# Mutations in a minibinder designed against a glutaredoxin-like protein

Target, a glutaredoxin-like protein from Eumetazoa (possibly a single domain): MLLSQKPRLFRQFCSRKFRPVLTLFTKDQCPLCDEAKEALEPYKHRFELQEVDITAPENKVWFERYKYDIPVFHLNGQFLMMHRVNATLLEKHLNRSQ

Starting design, a helical minibinder of 74 residues: GKSIEEMSLDELMEEIGRTKEKIWDLLEAKGSEKARKIVEKALRKLRGYLMNSPEGARERLRILREIKKLVEAQ

Structure prediction before any mutation:
Amino acid sequence: MLLSQKPRLFRQFCSRKFRPVLTLFTKDQCPLCDEAKEALEPYKHRFELQEVDITAPENKVWFERYKYDIPVFHLNGQFLMMHRVNATLLEKHLNRSQ
Amino acid sequence: GKSIEEMSLDELMEEIGRTKEKIWDLLEAKGSEKARKIVEKALRKLRGYLMNSPEGARERLRILREIKKLVEAQ
């Protein structure tokens, strides 16, 4: 099938859509994190959401860093915002990522 | 740049986050155990300030900038 057989490099180049990765640092039972996910809903098509549970044993560095600040957001590995979604800031950086 | 007094709440929250990230980066690069404990204690106290209040956010940013200077001096 021609659609499924496109060269990997060509497919990557033509789609251009490695959507930016938005990382949400969160935990179970986090009402502010739940609110943040609702606020992200209008933008879900513009990024890939990656959730990091800071209470997981492998994430002790993130727990120490962010335990007082969750939800915390990184865009493509860079700190973006914390505590709540700032829609104006998010839109600005998503537009830049195109 | 803008002074703290001229920043909107959104700008203050962004600058607070950036300043905290810089503090953490400095601690990872060169922070002593004593410096880490000082910063941890200070950050714990700051969580009591209301982030959605412009004046609370200004005070947090002022404190964070002083903490950054202390860590830079380590």
């Amino acid at each position: 099938m021609l659609l499924s057989q496109k060269p990997r490099l060509f497919r990557q180049f033509c789609s251009r859509k490695f959507r930016p990765v938005l990382t949400l640092f969160t935990k179970d039972q986090c009402p502010l994190c739940d609110e943040a996910k609702e606020a992200l809903e209008p933008y879900k098509h513009r990024f890939e959401l990656q959730e990091v549970d800071i209470t997981a044993p492998e994430n002790k560095v993130w727990f120490e860093r962010y335990k007082y600040d969750i939800p915390v957001f990184h865009l493509n590995g860079q700190f973006l915002m914390m505590h709540r979604v700032n829609a104006t800031l998010l839109e600005k950086h998503l537009n830049r990522s195109q | 740049g803008k002074s703290i007094e001229e920043m909107s709440l959104d700008e203050l929250m962004e600058e607070i986050g950036r300043t905290k990230e810089k503090i953490w980066d400095l601690l990872e690069a060169k922070g002593s155990e004593k410096a880490r404990k000082i910063v941890e204690k200070a950050l714990r106290k700051l969580r009591g300030y209301l982030m959605n209040s412009p004046e609370g956010a200004r005070e947090r940013l002022r404190i964070l900038r002083e903490i950054k200077k202390l860590v830079e001096a380590q």

The target site comprised helical residues Glu64, Arg65, Tyr66 and Leu89, strand residues Phe79 and Met82, and loop residues Lys67, Tyr68, Asp69, His83, Arg84 and Asn86. Binder helix 1 ran from the target's Arg84 to its Arg65, helix 2 faced Lys67 and Tyr68, and the following loop reached His83.

All structures and effects described here were obtained by computation, not by experiment. Each design was made from, and compared with, the baseline, meaning the best design up to that point. Mutations always refer to the binder.

## Helix 2 beside Tyr68

The first design carried R47S, replacing a helix 2 arginine that packed against the target's Tyr68. Predicted target engagement improved relative to the starting design, and the mutation was carried forward. Ser47 still touched Tyr68, so this contact did not require a long, charged side chain. A smaller residue may have fitted more easily beside the ring.

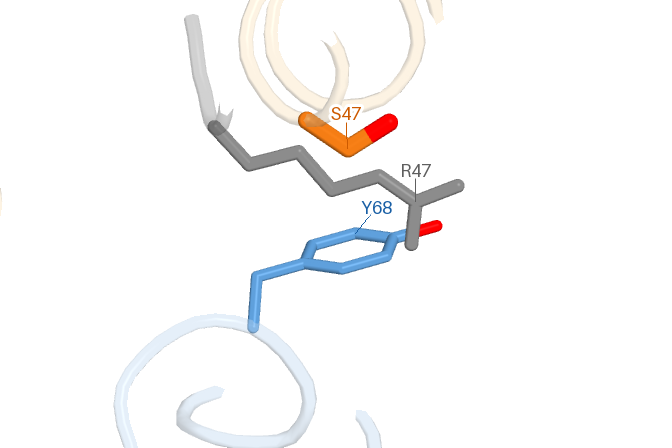
R47S beside the target's Tyr68, with the old side chain in gray, the new one in orange and target residues in blue. Dashes in these pictures mark polar contacts in a single prediction; a bond that most other predictions lack is treated as absent in the text.

G48E altered the neighboring glycine, which had no stable contact with the target. Here the mutation sharply lowered predicted binding, and it was discarded. Glu48 made no lasting contact either, while the binder's Trp24 lost its packing against the target's Glu64. That distant loss suggested a shift in the binding pose, although the contacts did not reveal its cause.

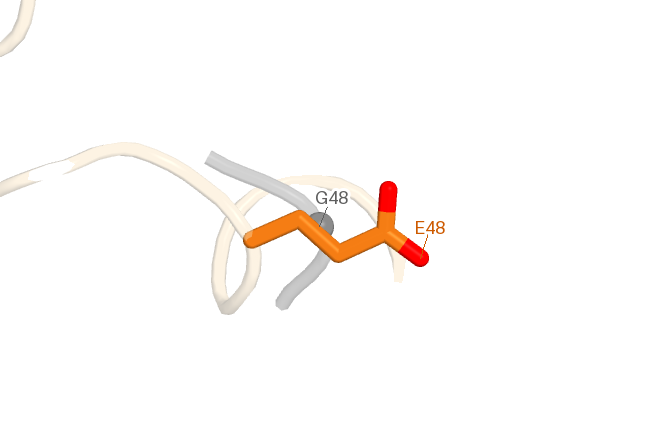
G48E, with no target residue near enough to be drawn.

## Helix 1 at Arg65, Tyr66 and Phe79

The next design combined E14K, E21S and R60E. In helix 1, Glu14 packed on the target's Leu89, while Glu21 formed a salt bridge with Arg65, hydrogen-bonded to Tyr66 and packed against Tyr66 and Phe79. Arg60, in helix 3, paired with the target's Asp69. The set greatly underperformed the baseline in the prediction and was dropped. The binder could no longer be placed reliably. Shortening residue 21 and putting an acid near Asp69 were both plausible causes, but their effects could not be separated.

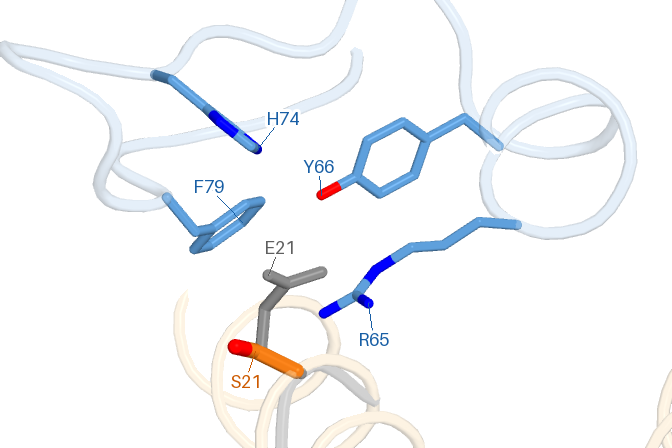
E21S laid onto the earlier design's pose, with the target's Arg65, Tyr66, His74 and Phe79.

E21A changed only the glutamate that engaged the target's Arg65, Tyr66 and Phe79. With this mutation applied, binding was expected to be strongly reduced, and the baseline was kept. No dependable pose emerged. Alanine favors helices, so the loss probably arose at the interface: a methyl group can neither pair with arginine nor accept a hydrogen bond from tyrosine, and it offers little surface to the aromatic rings.

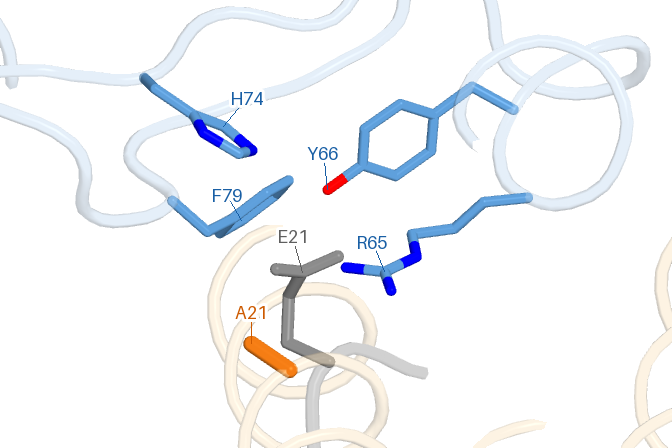
E21A with the target's Arg65, Tyr66, His74 and Phe79.

R18Y, G48K and E55R followed. Arg18 in helix 1 only grazed the target's Phe79, and neither Gly48 nor Glu55 of helix 3 touched the target consistently. The modelled affinity of this variant came out far behind the baseline, and it was set aside. Its position on the target was uncertain, and the sparse original contacts offered no explanation. Since glutamate and lysine at position 48 had both appeared in large losses, that position may have had little room for a long side chain, though G48K was not tested alone.

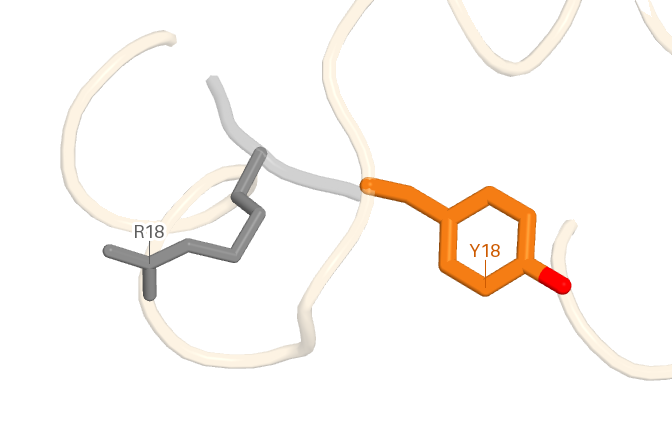
R18Y laid onto the earlier design's pose, with no target residue close enough to be drawn.

## Helix 3 and the margins of the interface

E59K reversed a charge in helix 3, at a residue with no stable target contact. Computed engagement improved, and this design became the baseline. Lys59 also stayed clear of the target, so direct contacts did not account for the gain. A change in the binder's own electrostatics was one possibility.

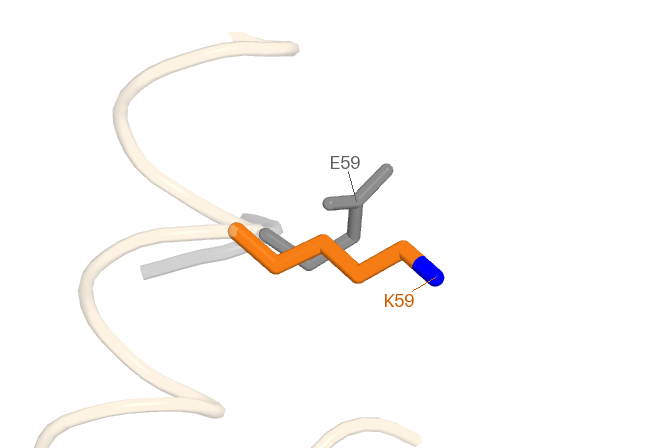
E59K, with no target residue within drawing range.

A29E, A42G and M51L were introduced together. Ala29 in helix 1 and Ala42 in helix 2 made no persistent target contact, whereas Met51, in the loop, packed on the target's His83. Here predicted binding fell steeply, and the set was not kept. The complex had no well-defined arrangement. Glycine tends to destabilize a helix, so A42G may have loosened helix 2, but no mutation was isolated.

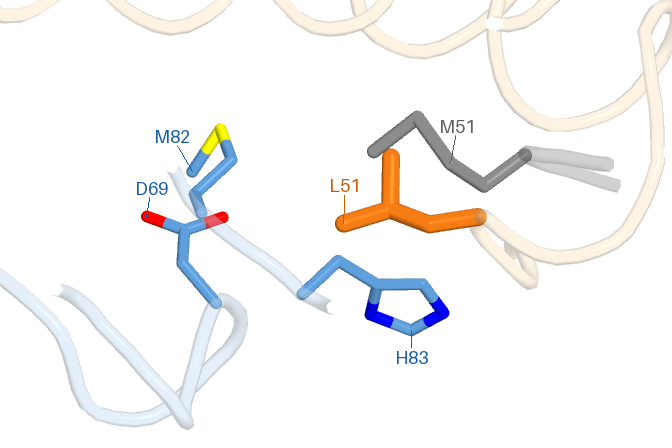
M51L with the target's Asp69, Met82 and His83.

Another design carried D10E, E28P, L43I and R44I. Asp10 and Glu28, toward opposite ends of helix 1, formed salt bridges with the target's Arg84 and Arg65, respectively. In helix 2, Leu43 brushed the target's Tyr68 and Arg44 packed against it. The set stood far below the baseline in predicted binding and was rejected. No reliable binding mode was found. Proline removed a charge and could have distorted helix 1, while adjacent β-branched isoleucines may have strained helix 2.

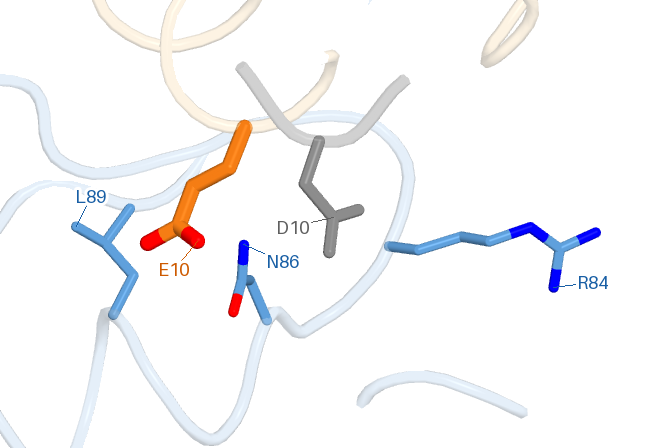
D10E with the target's Arg84, Asn86 and Leu89.

## The salt bridges of helices 1 and 2

K20M, E21F and E40F exchanged charged residues for hydrophobic ones. Lys20 packed against and paired with the target's Asp69, Glu21 engaged Arg65, Tyr66 and Phe79, and Glu40 formed a salt bridge with Lys67 while hydrogen-bonding to and packing on Tyr68. With these mutations applied, expected binding was greatly reduced, and none was retained. The binder's placement became uncertain. Added nonpolar surface apparently could not substitute for charge pairing, even beside the target's aromatic residues.

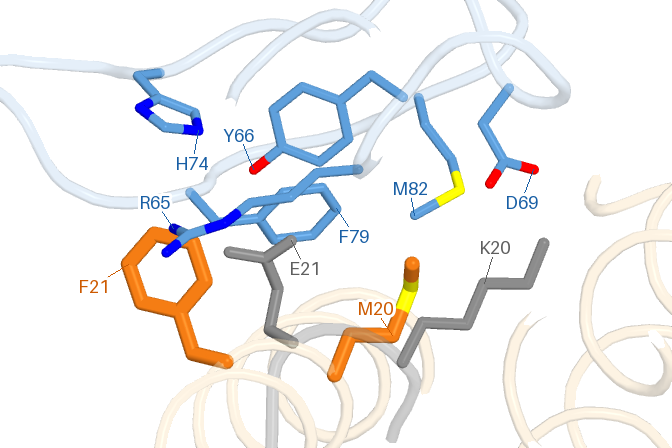
E21F and K20M with the target's Arg65, Tyr66, Asp69, His74, Phe79 and Met82.

D10S, M13E and E28Q all lay in helix 1. Asp10 paired with the target's Arg84, Met13 packed on His83 and Arg84, and Glu28 paired with Arg65. The variant's computed affinity came out well behind, leaving the baseline unchanged. It yielded no trustworthy pose. Neutralizing the acids at both ends of the helix, placing a charge at a packing position, or both could have been responsible.

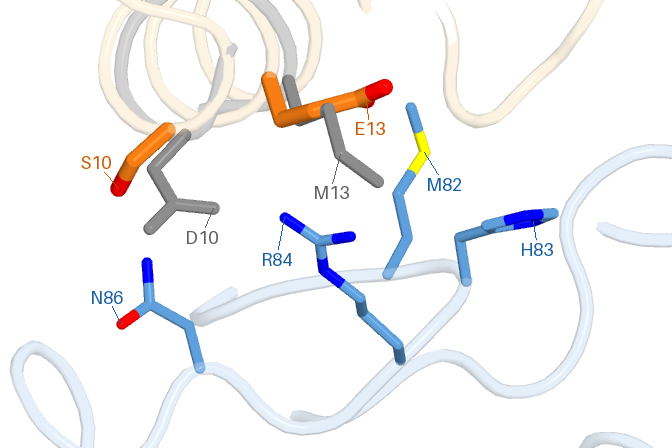
M13E and D10S laid onto the earlier design's pose, with the target's Met82, His83, Arg84 and Asn86.

E21D was then combined with E40P and L43K. Glu21 contacted the target's Arg65, Tyr66 and Phe79, Glu40 contacted Lys67 and Tyr68, and Leu43 lightly touched Tyr68. Predicted engagement was much reduced, and the design was abandoned. The interface could not be modelled with confidence. Aspartate kept the charge at position 21 but may have lacked the reach; proline within helix 2 and a lysine near the target's Lys67 were equally credible causes.

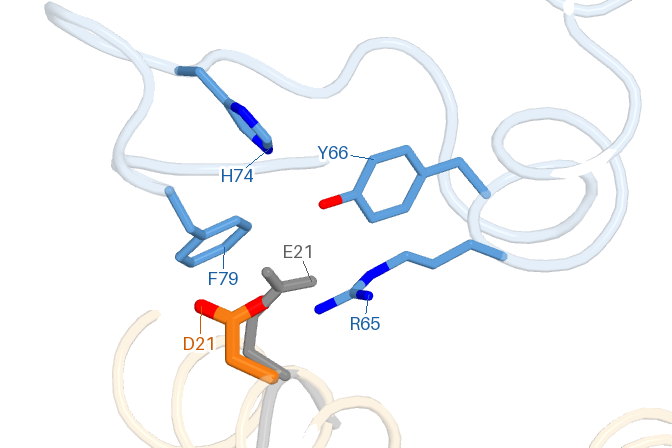
E21D laid onto the earlier design's pose, with the target's Arg65, Tyr66, His74 and Phe79.

## The Lys67–Tyr68 loop of the target

R44K replaced the helix 2 arginine that lay against the target's Tyr68. Here predicted binding held steady, and Arg44 was kept. Lys44 packed on the same ring, suggesting that a long, basic side chain sufficed and that the guanidinium group was not essential.

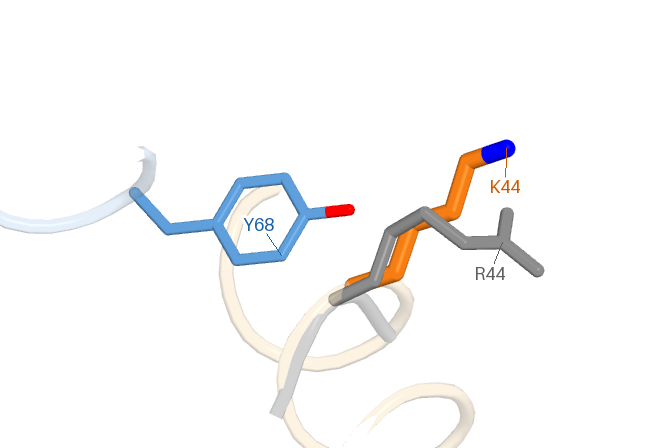
R44K beside the target's Tyr68.

The following design carried L9A, K20L, R44N and S47G. Leu9 in helix 1 made marginal contact with the target's Arg84, Lys20 paired with Asp69, and Arg44 and Ser47 both packed on Tyr68. The set fell far short of the baseline in the prediction and was discarded. No clear binding mode remained. As with K20M, the partner of Asp69 had been removed, but the smaller side chains around Tyr68 may also have contributed.

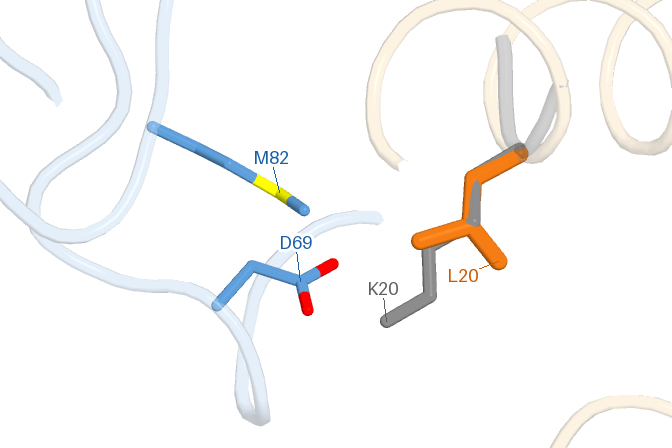
K20L laid onto the earlier design's pose, with the target's Asp69 and Met82.

E40D shortened the acid that contacted the target's Lys67 and Tyr68. With it applied, modelled binding was maintained, and the baseline did not change. Asp40 kept the salt bridge to Lys67 but lost the hydrogen bond and packing with Tyr68. The charge pair therefore seemed the more important part of this residue's role.

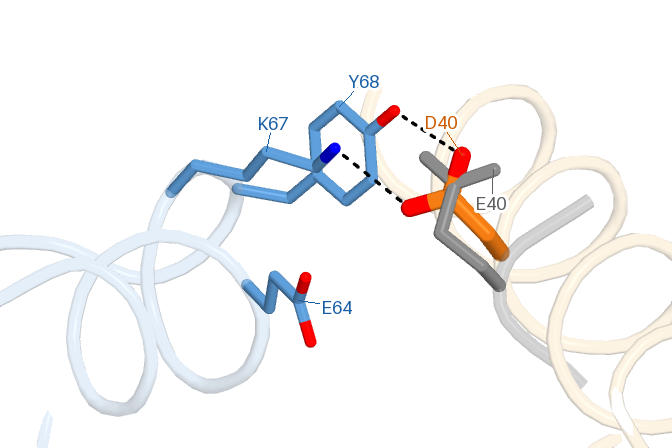
E40D with the target's Glu64, Lys67 and Tyr68.

K37E reversed the charge of a helix 2 residue that had no stable target contact. The variant's predicted affinity came out roughly even with the baseline, and it was not adopted. Glu37 made no contact either, consistent with an exposed position that tolerated either charge.

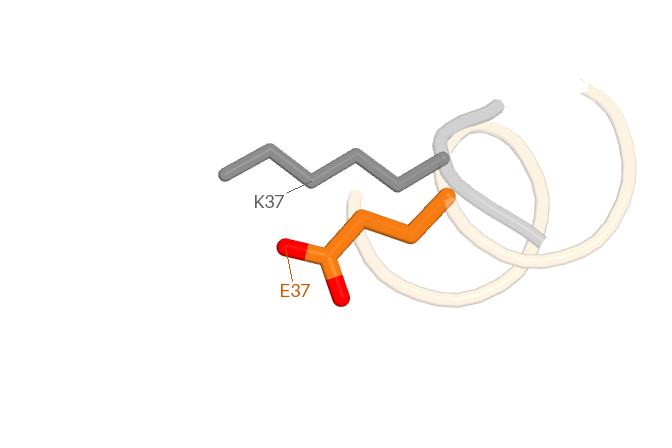
K37E, with no target residue near enough to be shown.

E40D was next joined by L43F and R60H. Glu40 engaged the target's Lys67 and Tyr68, Leu43 grazed Tyr68, and Arg60 no longer had a steady target contact in this baseline. Computed engagement improved, and all three mutations were carried forward. Phe43 packed against Tyr68, Asp40 now made the hydrogen bond and packing with Tyr68 as well as the Lys67 salt bridge, and His60 made no contact. Because E40D alone had been neutral, the gain probably involved the other mutations. Aromatic packing by Phe43 was an attractive explanation, though it was not isolated.

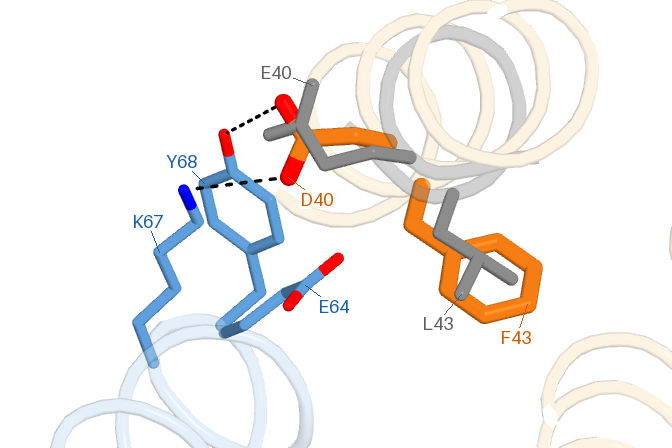
E40D and L43F with the target's Glu64, Lys67 and Tyr68.

## The face around Phe79, Met82 and His83

M51L was paired with G56N, L64A and L70E. The loop residue Met51 by now only brushed the target's His83, and Gly56, Leu64 and Leu70 in helix 3 had no consistent target contact. Here the set raised predicted binding and became the baseline. Leu51 packed on His83, while the helix 3 replacements remained off the interface. Firmer loop packing may have helped, as might changes within helix 3. The result also suggested that M51L alone did not explain the earlier loss alongside A29E and A42G.

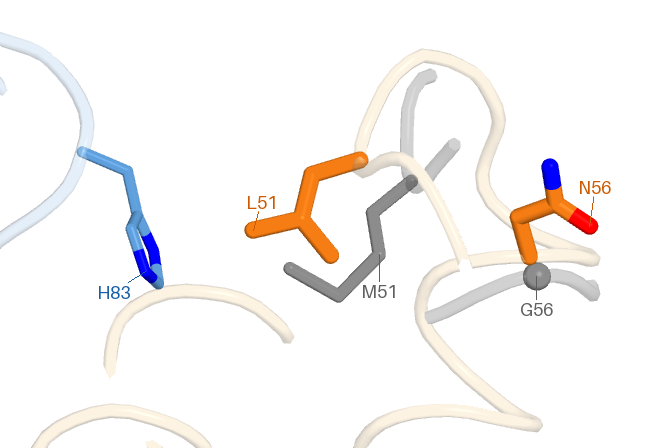
M51L and G56N with the target's His83.

D10N, M13R, G17D and E21Q altered the binding face of helix 1. Asp10 now only grazed the target's Asn86, Met13 packed on Arg84, Gly17 lay lightly against Phe79 and Met82, and Glu21 still engaged Arg65, Tyr66 and Phe79. The set markedly underperformed the baseline in predicted binding and was dropped. The binder could not be positioned reliably. Gln21 lacked the charge for a salt bridge, Arg13 could have repelled the target's Arg84, and Asp17 brought a charge to a tight nonpolar spot; any of these may have contributed.

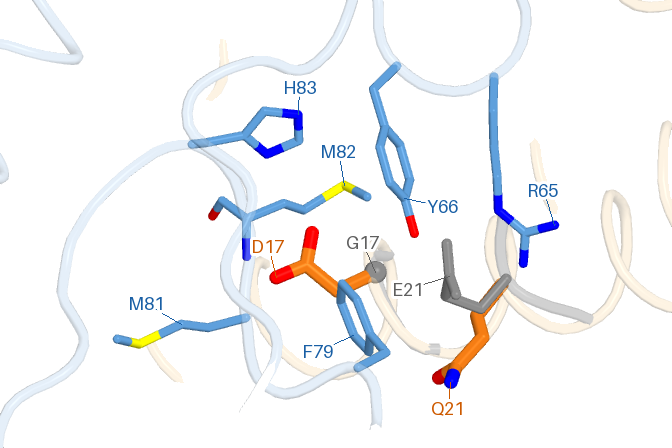
E21Q and G17D laid onto the earlier design's pose, with the target's Arg65, Tyr66, Phe79, Met81, Met82 and His83.

## The interface as a whole

The best design carried E40D, L43F, R47S, M51L, G56N, E59K, R60H, L64A and L70E. It was predicted to bind far better than the starting design, with a confidently modelled interface.

Final sequence: GKSIEEMSLDELMEEIGRTKEKIWDLLEAKGSEKARKIVDKAFRKLSGYLLNSPENARKHLRIAREIKKEVEAQ

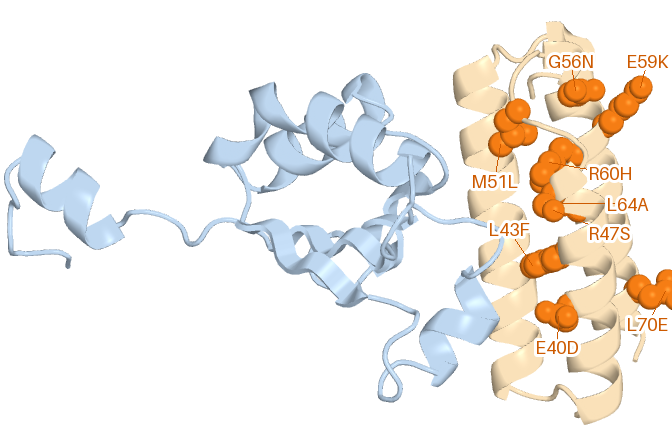
The final complex, with the target in pale blue, the binder in pale orange and side chains that differ from the start as orange spheres.

The predictions favored keeping the binding face of helix 1 intact. Glu21 had the clearest support, as a long acid reaching the target's Arg65 and Tyr66 while packing on Phe79. Every design that replaced it fared much worse, although only alanine was tested alone. Binder Asp25 and Glu28 also paired with Arg65, and Lys20 supplied a positive partner for the target's Asp69. Nonpolar contact came from Trp24 on the target's Glu64 and Arg65, with a hydrogen bond to the Arg65 backbone, and from Met13 on Arg84 and Glu14 on Leu89. Trp24 and Asp25 were never varied.

On helix 2, the predictions favored an acid of either length at position 40 for the target's Lys67. Around its Tyr68 they favored phenylalanine at 43, arginine or lysine at 44, and serine over arginine at 47, with leucine at 51 against His83. Support for Phe43 and Leu51 came only from combined mutations. Lysine at 59 was favored without any direct contact.

The predictions argued against removing the charge at 21 or putting a long, charged side chain at 48. Less directly, they disfavored hydrophobic residues at 20 and 40, charges at 13 and 17, and new prolines or glycines in helices 1 and 2.